# An antibody Fv against the Xre regulator: reading the interface

The target is Xre, a helix-turn-helix transcriptional regulator. Its surface poses an awkward chemical problem: acidic and basic side chains lie close together, among small polar residues and a few exposed hydrophobic ones. A binder has to replace the water around these groups with suitable partners while keeping like charges apart.

Target sequence: MDTFGKRMAALRKERKMTQEELAKLLSTSISVIGRYERDEMTPSIDVAKNISNHLNTTVGYLLGETDKADLFKDPVMLQRLAELDKMDSTEKSHILHVLDGFIKSVKLKNIAAL

Starting Fv: VH: EVQLVQSGAEVKKPGASVKVSCKASGYTFTDEQMYWVRQAPGQGLEWIGEIDTEDGRANFNEKFKSRATLTVDTSTSTAYLELSSLRSEDTAVYYCARDSRDDYWGQGTLVTVSS VL: DIQMTQSPSSLSASVGDRVTITCKASQNVDLFLAWFQQKPGKAPKGLIRSAKKLESGVPSRFSGSGSGTDFTLTISSLQPEDFATYYCQQDWSVVWTFGQGTKVEIK

Predicted structure:
């Protein structure tokens, strides 16, 4: 698993952002960004959240809790996931079955269009 | 052993310039950045700026940016602070220090500005 | 610039007392906070870096705590050699700043 610093650096480079540009967004210095990316210091939760917002990812991805950074960029999808998590297991199972069925239907439609 | 040895005390008139040296020994000079701090009599510490000893790039406290120059001479392992257009409020002890905060400070250089 | 405010500005304490000095930053500086000790006529001496890490050779009676905006230097049992002025300093921003200092006097 990649470290916080390696994930941070990879996302920053993917956004074509220099360390100086990220430092300005965080109101800090290039030295501080460098220390984070070299894993010489792990930022506090508040700073990690700020970094994740500027890099369009989640704190969970940067901390290595998930590999699914792109799914967590969509706030509407995150809200839907939160509502599903509140449902009891029976209702959640019904919703997930409906979702699976719709996904299968879309996949069959795409194959038929070939 | 790591040492930072500064030049001696200076007495200047208002409007003049002063250049304080800081000679480093006991480590690879270009491995560590250098910063400068001053302390007026009876006052607290005031950061002036820092310099990258490898490439000579400097950052300054905005208060000093128009009057201060930081330079290095890597062949002599020496950092320099030059402060121009001196005023009486520039009377202070000037310190150099390594940018690791690992307890290596110069001994200080008293600069007195008086008419 | 990030303002660093220390409290108290001065204090008097007896040998053996527990002394606490606080430092408040005007903005989040994460853990980028150092503490320095300065005795009269001497250069400052680093005590603590990264908010909590003791510098080499610093007695274990010194400790640092805090993150973000609120930081504390603690001397668990004050000794006569601890008479000094103490400064906090942030190196989070490009422009570093010091607190105004706290003078500790031994009764």
């Amino acid at each position: 698993m990649d470290t916080f610093g390696k994930r941070m650096a990879a996302l920053r480079k993917e956004r074509k952002m220099t360390q100086e540009e990220l430092a300005k967004l965080l109101s800090t210095s290039i030295s501080v960004i460098g220390r984070y990316e070299r894993d010489e210091m792990t930022p506090s939760i508040d700073v990690a959240k700020n970094i994740s917002n500027h890099l369009n990812t989640t704190v969970g991805y940067l901390l290595g809790e998930t590999d699914k950074a792109d799914l967590f960029k969509d706030p509407v999808m995150l809200q839907r996931l939160a509502e599903l998590d509140k449902m009891d297991s029976t209702e959640k199972s019904h919703i997930l079955h409906v979702l699976d069925g719709f996904i299968k239907s879309v996949k069959l439609k795409n194959i038929a269009a070939l | 052993e790591v040492q930072l040895v500064q030049s001696g005390a200076e007495v200047k008139k208002p409007g003049a310039s002063v250049k304080v040296s800081c000679k480093a020994s006991g480590y690879t000079f270009t491995d560590e950045q250098m910063y400068w701090v001053r302390q007026a009599p009876g006052q607290g510490l005031e950061w002036i700026g820092e310099i990258d000893t490898e490439d000579g790039r400097a950052n300054f406290n905005e208060k000093f940016k128009s009057r201060a120059t930081l330079t290095v001479d890597t062949s002599t392992s020496t950092a320099y602070l030059e402060l121009s257009s001196l005023r009486s409020e520039d009377t202070a002890v000037y310190y150099c220090a390594r940018d690791s905060r690992d307890d290596y400070w110069g001994q200080g250089t008293l600069v007195t500005v008086s008419s | 610039d990030i303002q660093m405010t220390q409290s108290p500005s001065s204090l008097s304490a007896s040998v053996g007392d527990r002394v606490t000095i606080t430092c408040k930053a005007s903005q989040n500086v994460d853990l980028f906070l150092a503490w320095f000790q300065q005795k009269p006529g001497k250069a400052p001496k680093g005590l603590i870096r990264s908010a909590k890490k003791l510098e080499s050779g610093v007695p274990s009676r010194f400790s640092g705590s805090g993150s973000g905006t609120d930081f504390t230097l603690t001397i668990s049992s004050l000794q006569p050699e601890d008479f000094a002025t103490y400064y906090c300093q942030q190196d989070w921003s490009v422009v570093w700043t010091f607190g105004q200092g706290t003078k500790v006097e031994i009764k």

Every structure here is a model, and each gain, loss or tie is estimated by computation, not measured. Binder residues carry H: for the heavy chain or L: for the light chain, and target residues have no prefix. Numbering runs sequentially along each chain, without an antibody numbering scheme. Each trial mutates the baseline, the best design so far, and is compared with it.

At the start, the light chain makes the steady contacts. L:D30 hydrogen-bonds to Y36 and S44, L:F32 lies against V32, R35, Y36 and M41, and L:D91 forms a salt bridge with R35. L:W92 covers T28 and V32 and pairs its backbone with that of S29.

## The heavy-chain loops and CDR-L1

Trial 1 combines H:R57D, H:S100G and H:R101E, and predicted affinity is about the same. None of these positions, one in CDR-H2 and two in CDR-H3, holds a steady contact before or after. That probably explains why two charge reversals pass unnoticed. The starting design remains the baseline.

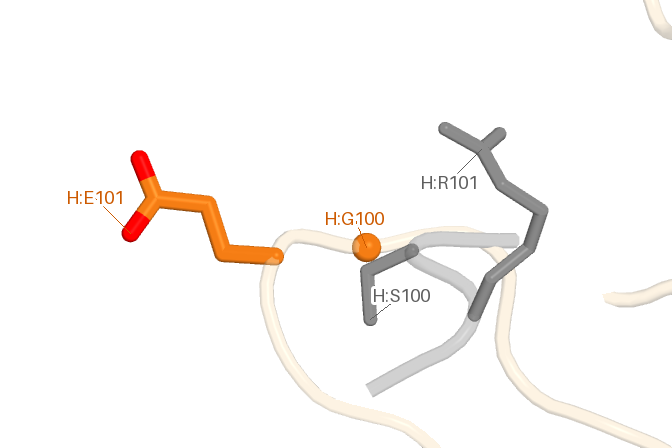
H:R101E and H:S100G, with the old binder overlaid on the new pose and old side chains gray, new ones orange and target residues blue, though none is near enough to appear here. Only one of the repeated predictions is pictured each time, with dashes for its possible hydrogen bonds; the text goes by what most predictions agree on, which may be fewer bonds.

With H:E32Y, H:R101E and L:F32P in trial 2, computed binding goes up. The pose shifts and the heavy chain engages. In CDR-H1, H:Y32 packs against R38, H:D31 bonds to R38 through its backbone, and H:Q33 reaches Q19 and I30. H:E101 makes a backbone hydrogen bond to E40, despite their like charges. In CDR-L1, proline keeps only M41 of the phenylalanine's partners, and L:D30 loses its hydrogen bonds. The heavy-chain gains appear to outweigh these losses, though no single mutation can be credited. All three enter the baseline.

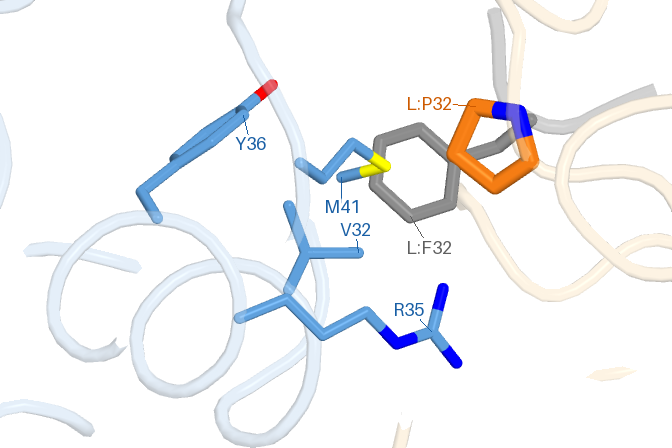
L:F32P beside target residues V32, R35, Y36 and M41.

## CDR-H2 and the surface around T18, E20 and I30

Trial 3 tries H:R57D and H:S100G on this new baseline, leaving the modelled interaction essentially unchanged. H:R57 now forms salt bridges with E20 and E21, and aspartate replaces them with a like-charge approach to E20. The contacts do not explain the tie, although exposed salt bridges often add little over hydration. Position H:100 only grazes R38 and E40 either way. Neither mutation is kept.

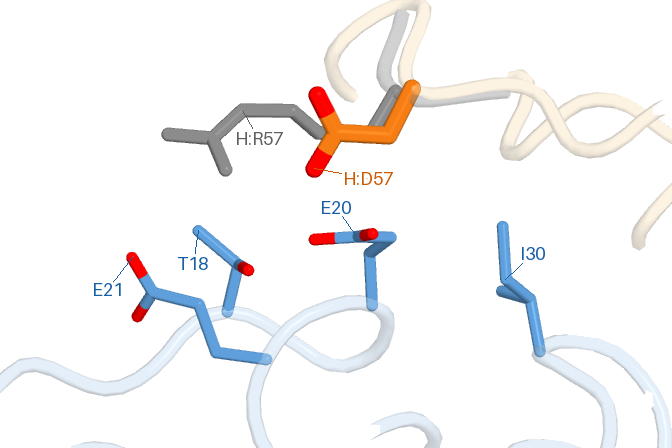
H:R57D with T18, E20, E21 and I30 of the target.

In trial 4, H:E50V and H:R57V make the modelled interaction weaker. H:E50 accepts hydrogen bonds from the S31 side chain and the backbone of I30 and S31, whereas valine can only rest against I30. H:V57 gives up the salt bridges, but losing those was tolerated in trial 3. The likelier cost is therefore the carboxylate at H:50, a natural partner for exposed backbone amides.

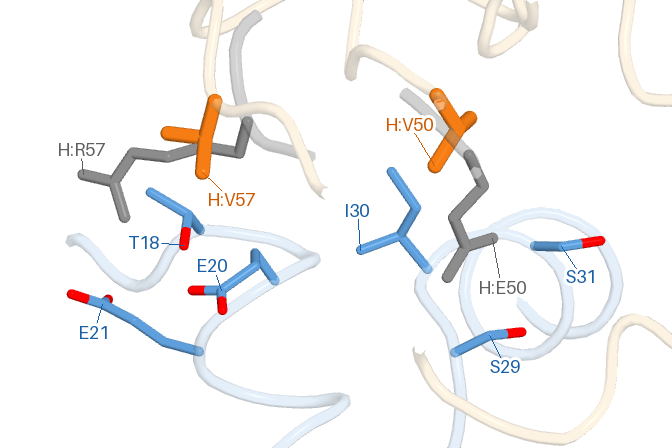
H:E50V and H:R57V near T18, E20, E21, S29, I30 and S31.

Trial 5 brings H:D55Y, H:R57H, L:D30E and L:P32D, and predicted affinity is far lower. The model cannot place the binder reliably, so there are no new contacts to interpret. A bulky ring near T18 or a charge beside M41 could be disruptive, but the four effects cannot be separated.

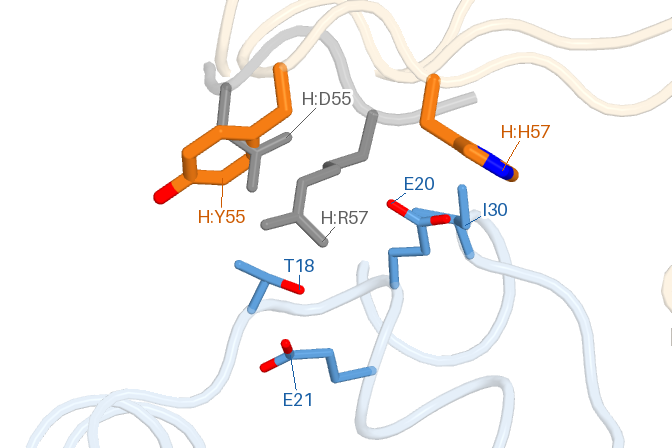
H:R57H and H:D55Y, drawn with T18, E20, E21 and I30.

For trial 6, the mutations are H:T53P, H:D55A, H:R57D and L:W96H, and predicted affinity is higher. H:A55 settles against T18, which the aspartate only brushed. H:D57 hydrogen-bonds to T18 while staying close to E20, and H:P53 makes no steady contact. In CDR-L3, histidine gives up the tryptophan's hydrogen bond to S29, but the backbone of L:D91 gains one there. H:R57D was part of two earlier ties, so any benefit from it may depend on its new neighbors. All four mutations are carried forward.

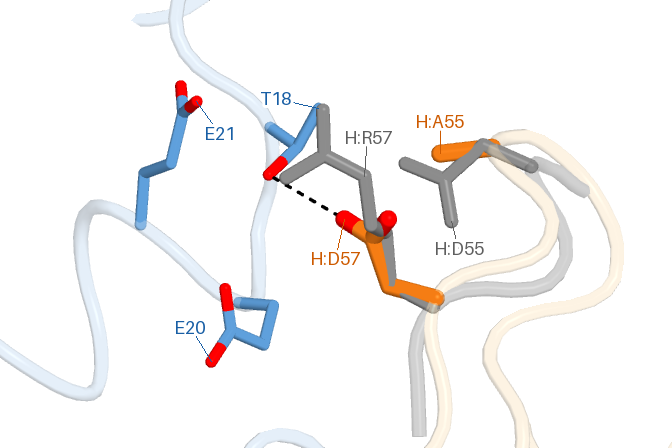
H:R57D and H:D55A facing T18, E20 and E21.

## Around R35, R38 and E40

Trial 7 makes H:Y32F, H:D57T and L:P32F, and computed binding holds level. H:F32 packs against R38 as tyrosine did, suggesting that the hydroxyl is dispensable. H:T57 loses both the T18 hydrogen bond and the like-charge pairing with E20. L:F32 recovers R35 and Y36, while H:E50 loses its bonds to the target backbone and H:D99 its salt bridge with R38. These changes may cancel, and the baseline stays.

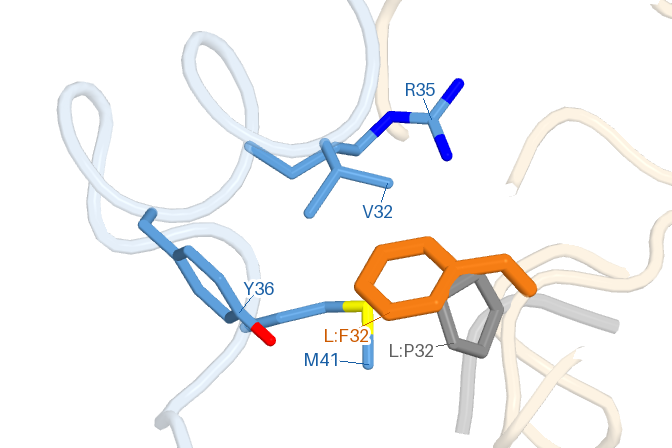
L:P32F against V32, R35, Y36 and M41.

Computed binding goes down in trial 8, with H:Y32R and H:S100R. H:R32 gains a salt bridge with E40 but sits against R38. H:R100 makes a backbone hydrogen bond to R38 but brings its charge near R35. Repulsion from the two target arginines plausibly outweighs the new bonds.

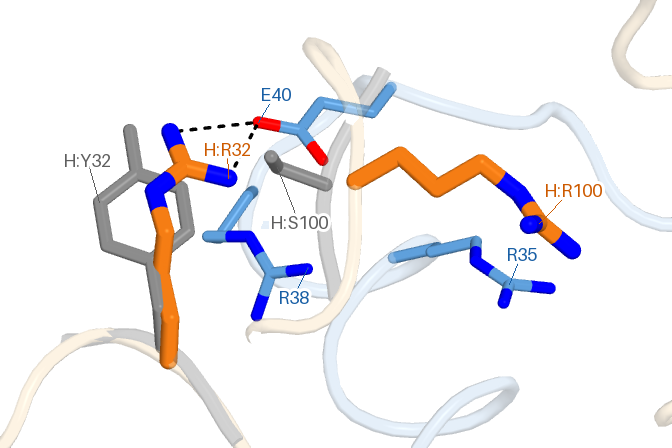
H:Y32R and H:S100R among R35, R38 and E40.

Trial 9 combines H:D31E, H:E101S, L:D91E and L:V94A with no appreciable change in predicted affinity. H:31 and H:101 bond to R38 and E40 through their backbones, which a different side chain can preserve. L:E91 keeps the R35 salt bridge, and L:94 remains peripheral to T28 and S29. H:E50 again loses its bonds to the target backbone as H:D99 gains one to S31, so that arrangement seems to have some freedom. None of the four is adopted.

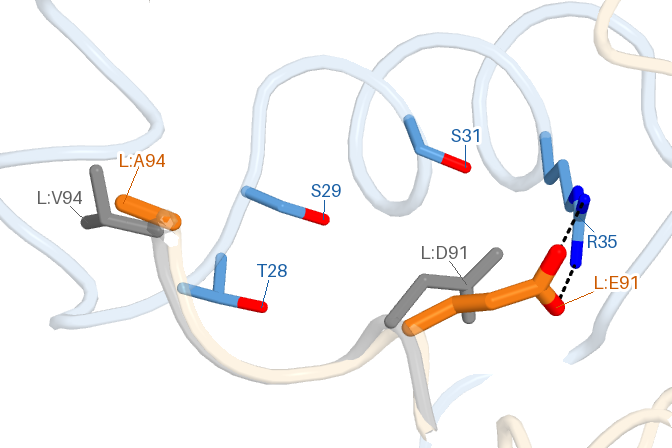
L:D91E and L:V94A with T28, S29, S31 and R35.

## The T18 edge and the light-chain rim

Trial 10 introduces H:D31E, H:D57L and H:N59G, and the modelled interaction gets much weaker. H:E31 keeps its backbone bond, as in trial 9, which points toward the CDR-H2 pair. Leucine still touches T18 and E20 but cannot hydrogen-bond to T18, and H:A55 loses its contact there. Glycine removes a side chain that only skimmed E20 and I30. Threonine at H:57 also lost the T18 bond, in a tie, so that loss alone hardly explains the size of the drop. Altered loop shape is a possibility.

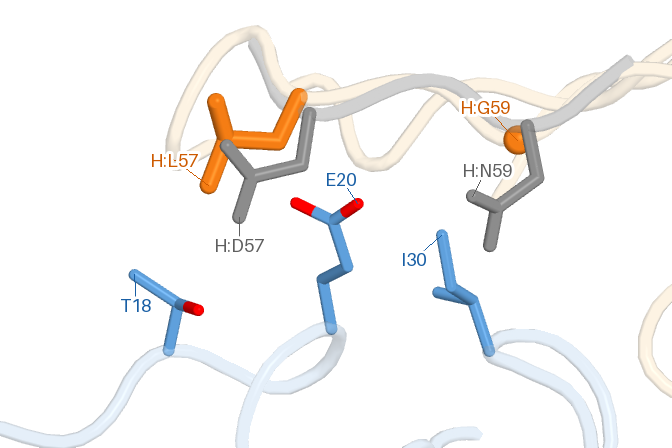
H:D57L and H:N59G near T18, E20 and I30.

Predicted affinity is lower in trial 11, which pairs H:A55V with L:D91E. Valine still contacts T18, and glutamate still pairs with R35. H:E50 loses its hold on I30 and the S31 backbone, but both this and L:D91E occurred in the tie of trial 9. Suspicion therefore falls on the branched valine, which may fit less well than alanine, although the contacts show no clear cause.

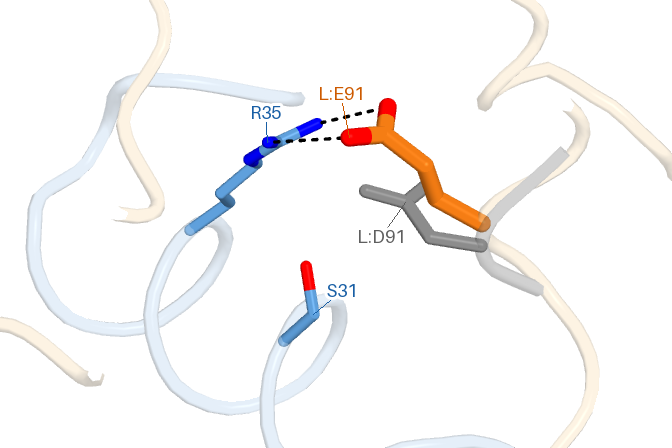
L:D91E beside S31 and R35.

With L:P32Y, L:S50Y and L:S93R, trial 12 weakens the modelled interaction. L:Y32 keeps V32 and M41 and adds a hydrogen bond to Y36. In CDR-L2, L:Y50 packs against M41, which serine scarcely reached, and bonds to the T42 backbone. L:R93 stays at the margin near S27 and S29. The added contacts leave the decline unexplained and are a reminder that a busier interface can still be predicted to bind less well.

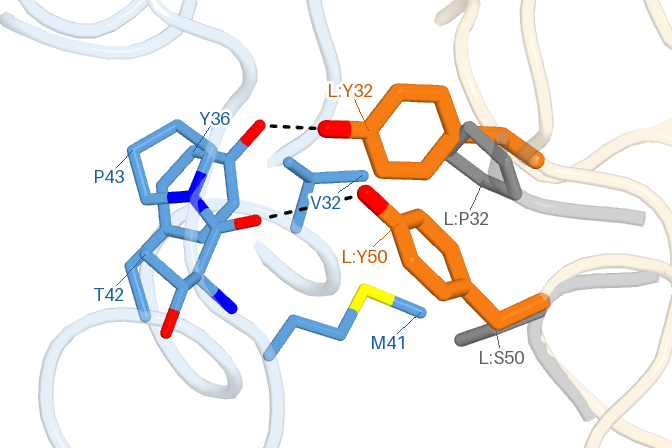
L:P32Y and L:S50Y with V32, Y36, M41, T42 and P43, the old binder overlaid on the new pose.

Trial 13 tests H:Y32L, L:D30P, L:S93R and L:V94I, and computed binding goes down. Leucine still meets R38, but without the flat aromatic face that suits a guanidinium group. L:P30 loses the aspartate's faint contacts, L:R93 gains a hydrogen bond to the S27 backbone, and L:I94 remains peripheral. The missing ring is one reasonable explanation, though L:S93R is also shared with trial 12.

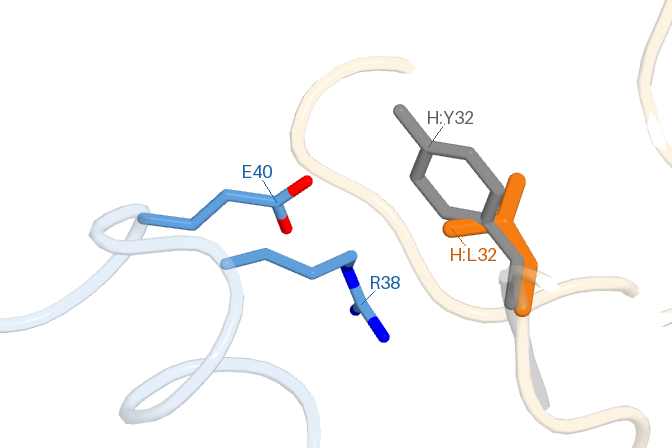
H:Y32L next to R38 and E40.

## CDR-H3, CDR-L3 and the surrounding loops

In trial 14, H:D99P and L:S93P lower the predicted affinity. H:D99 bridges both R35 and R38, packs against S31 and makes a backbone hydrogen bond to R38. Proline has neither a charge nor a backbone NH, and keeps only glancing contacts. L:93 is marginal before and after, so leaving the arginines without this acid is the likelier cause.

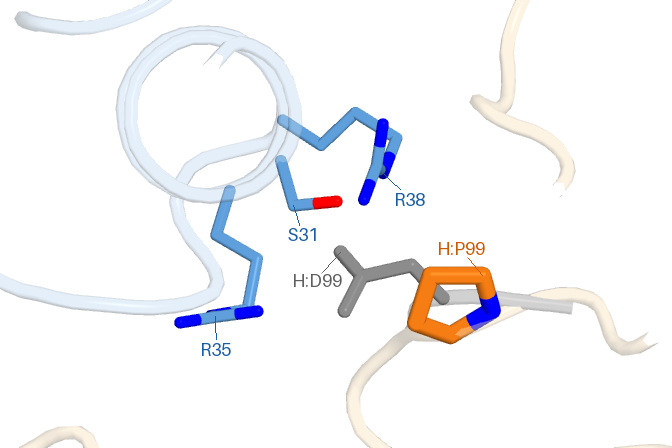
H:D99P with S31, R35 and R38.

Trial 15 makes H:E54P, H:S100I, L:S50A and L:D91N, and computed binding falls sharply. Two salt bridges disappear: H:P54 no longer reaches K13, and L:N91 offers R35 only a neutral hydrogen bond. H:Q33 also loses its bonds to Q19 and R38. H:I100 merely brushes R35, while L:A50 gains packing against M41. Removing two acids that face basic residues probably contributes, though their shares are unknown.

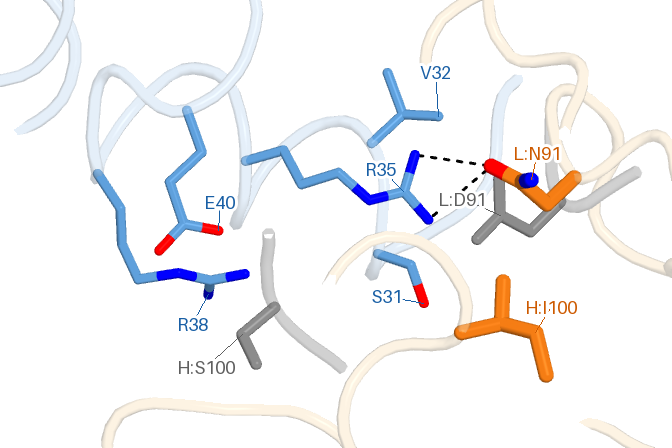
L:D91N and H:S100I around S31, V32, R35, R38 and E40.

The modelled interaction gets weaker in trial 16, with H:D31S, H:E54T, H:N59D and L:S93Q. H:S31 preserves the backbone bond to R38, and L:Q93 hardly reaches S29. H:T54 loses the K13 salt bridge, while H:D59 adds a second binder acid beside E20. H:E50 also loses its bonds to the target backbone. Both charge changes in CDR-H2 are plausible costs.

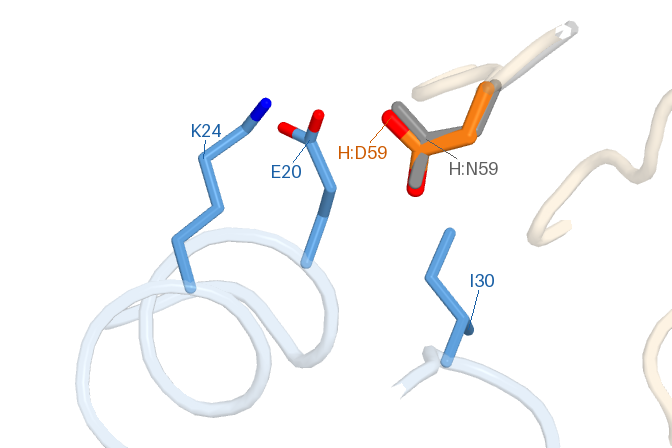
H:N59D near E20, K24 and I30.

Trial 17 pairs H:S100G with L:D30L, and computed binding goes up. Glycine, like serine, only skirts R38 and E40. Leucine lightly touches V47, where aspartate had faint contacts with Y36, S44 and V47. Elsewhere, H:Q33 gains packing against S31 and H:D99 loses its backbone bond to R38. These small shifts do not clearly explain the gain. H:S100G appeared in two ties, hinting that the benefit comes from removing an unpaired charge near V47, but L:D30L is not tested alone. Both mutations are kept.

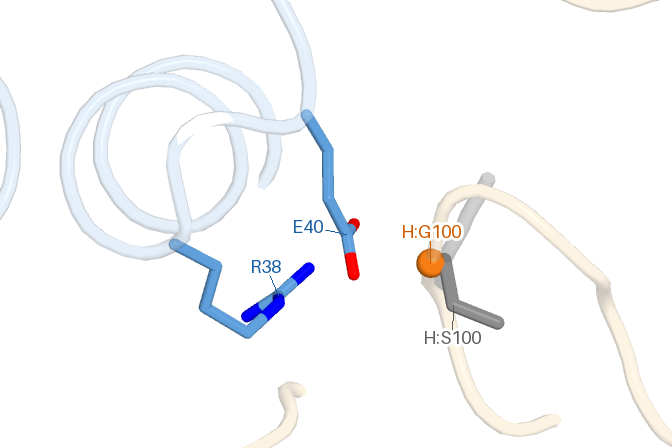
H:S100G beside R38 and E40.

## The assembled interface

The trial 17 design is the best overall, with far higher predicted affinity than the start and a confidently modelled interface. It carries H:E32Y, H:T53P, H:D55A, H:R57D, H:S100G, H:R101E, L:D30L, L:F32P and L:W96H.

Final Fv: VH: EVQLVQSGAEVKKPGASVKVSCKASGYTFTDYQMYWVRQAPGQGLEWIGEIDPEAGDANFNEKFKSRATLTVDTSTSTAYLELSSLRSEDTAVYYCARDGEDDYWGQGTLVTVSS VL: DIQMTQSPSSLSASVGDRVTITCKASQNVLLPLAWFQQKPGKAPKGLIRSAKKLESGVPSRFSGSGSGTDFTLTISSLQPEDFATYYCQQDWSVVHTFGQGTKVEIK

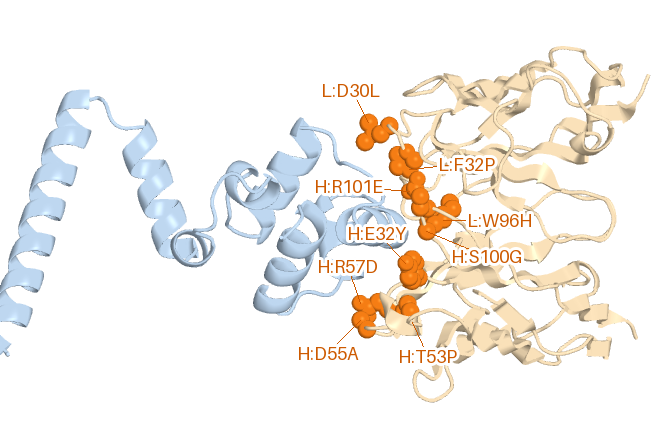
The whole final complex, with the target pale blue, the binder pale orange and side chains that differ from the start as orange spheres.

## What the target asks of a binder

The predictions favor acids facing the basic residues: H:D99 at R35 and R38, aspartate or glutamate at L:91 for R35, and H:E54 at K13. They also favor an aromatic ring at H:32 against R38. The S29–S31 stretch suits hydrogen-bonding partners, supplied by H:E50 and the backbone of L:91 and L:92. H:Q33 links Q19 and R38, while L:W92 and L:P32 cover T28, V32 and M41 between them.

Near T18, the favored combination is a small H:A55 with a short polar residue at H:57. Leucine appears to suit the edge position L:30. H:31 and H:101 bond through their backbones and tolerate some substitution.

The predictions argue against arginines beside R35 and R38, removing the acids at H:50, H:54, H:99 or L:91, enlarging H:55, replacing H:N59 with glycine or aspartate, and adding tyrosines together at L:32 and L:50. Every change at L:93 also accompanies weaker predicted binding. These preferences all come from combined mutations, so each is an inference about the individual position.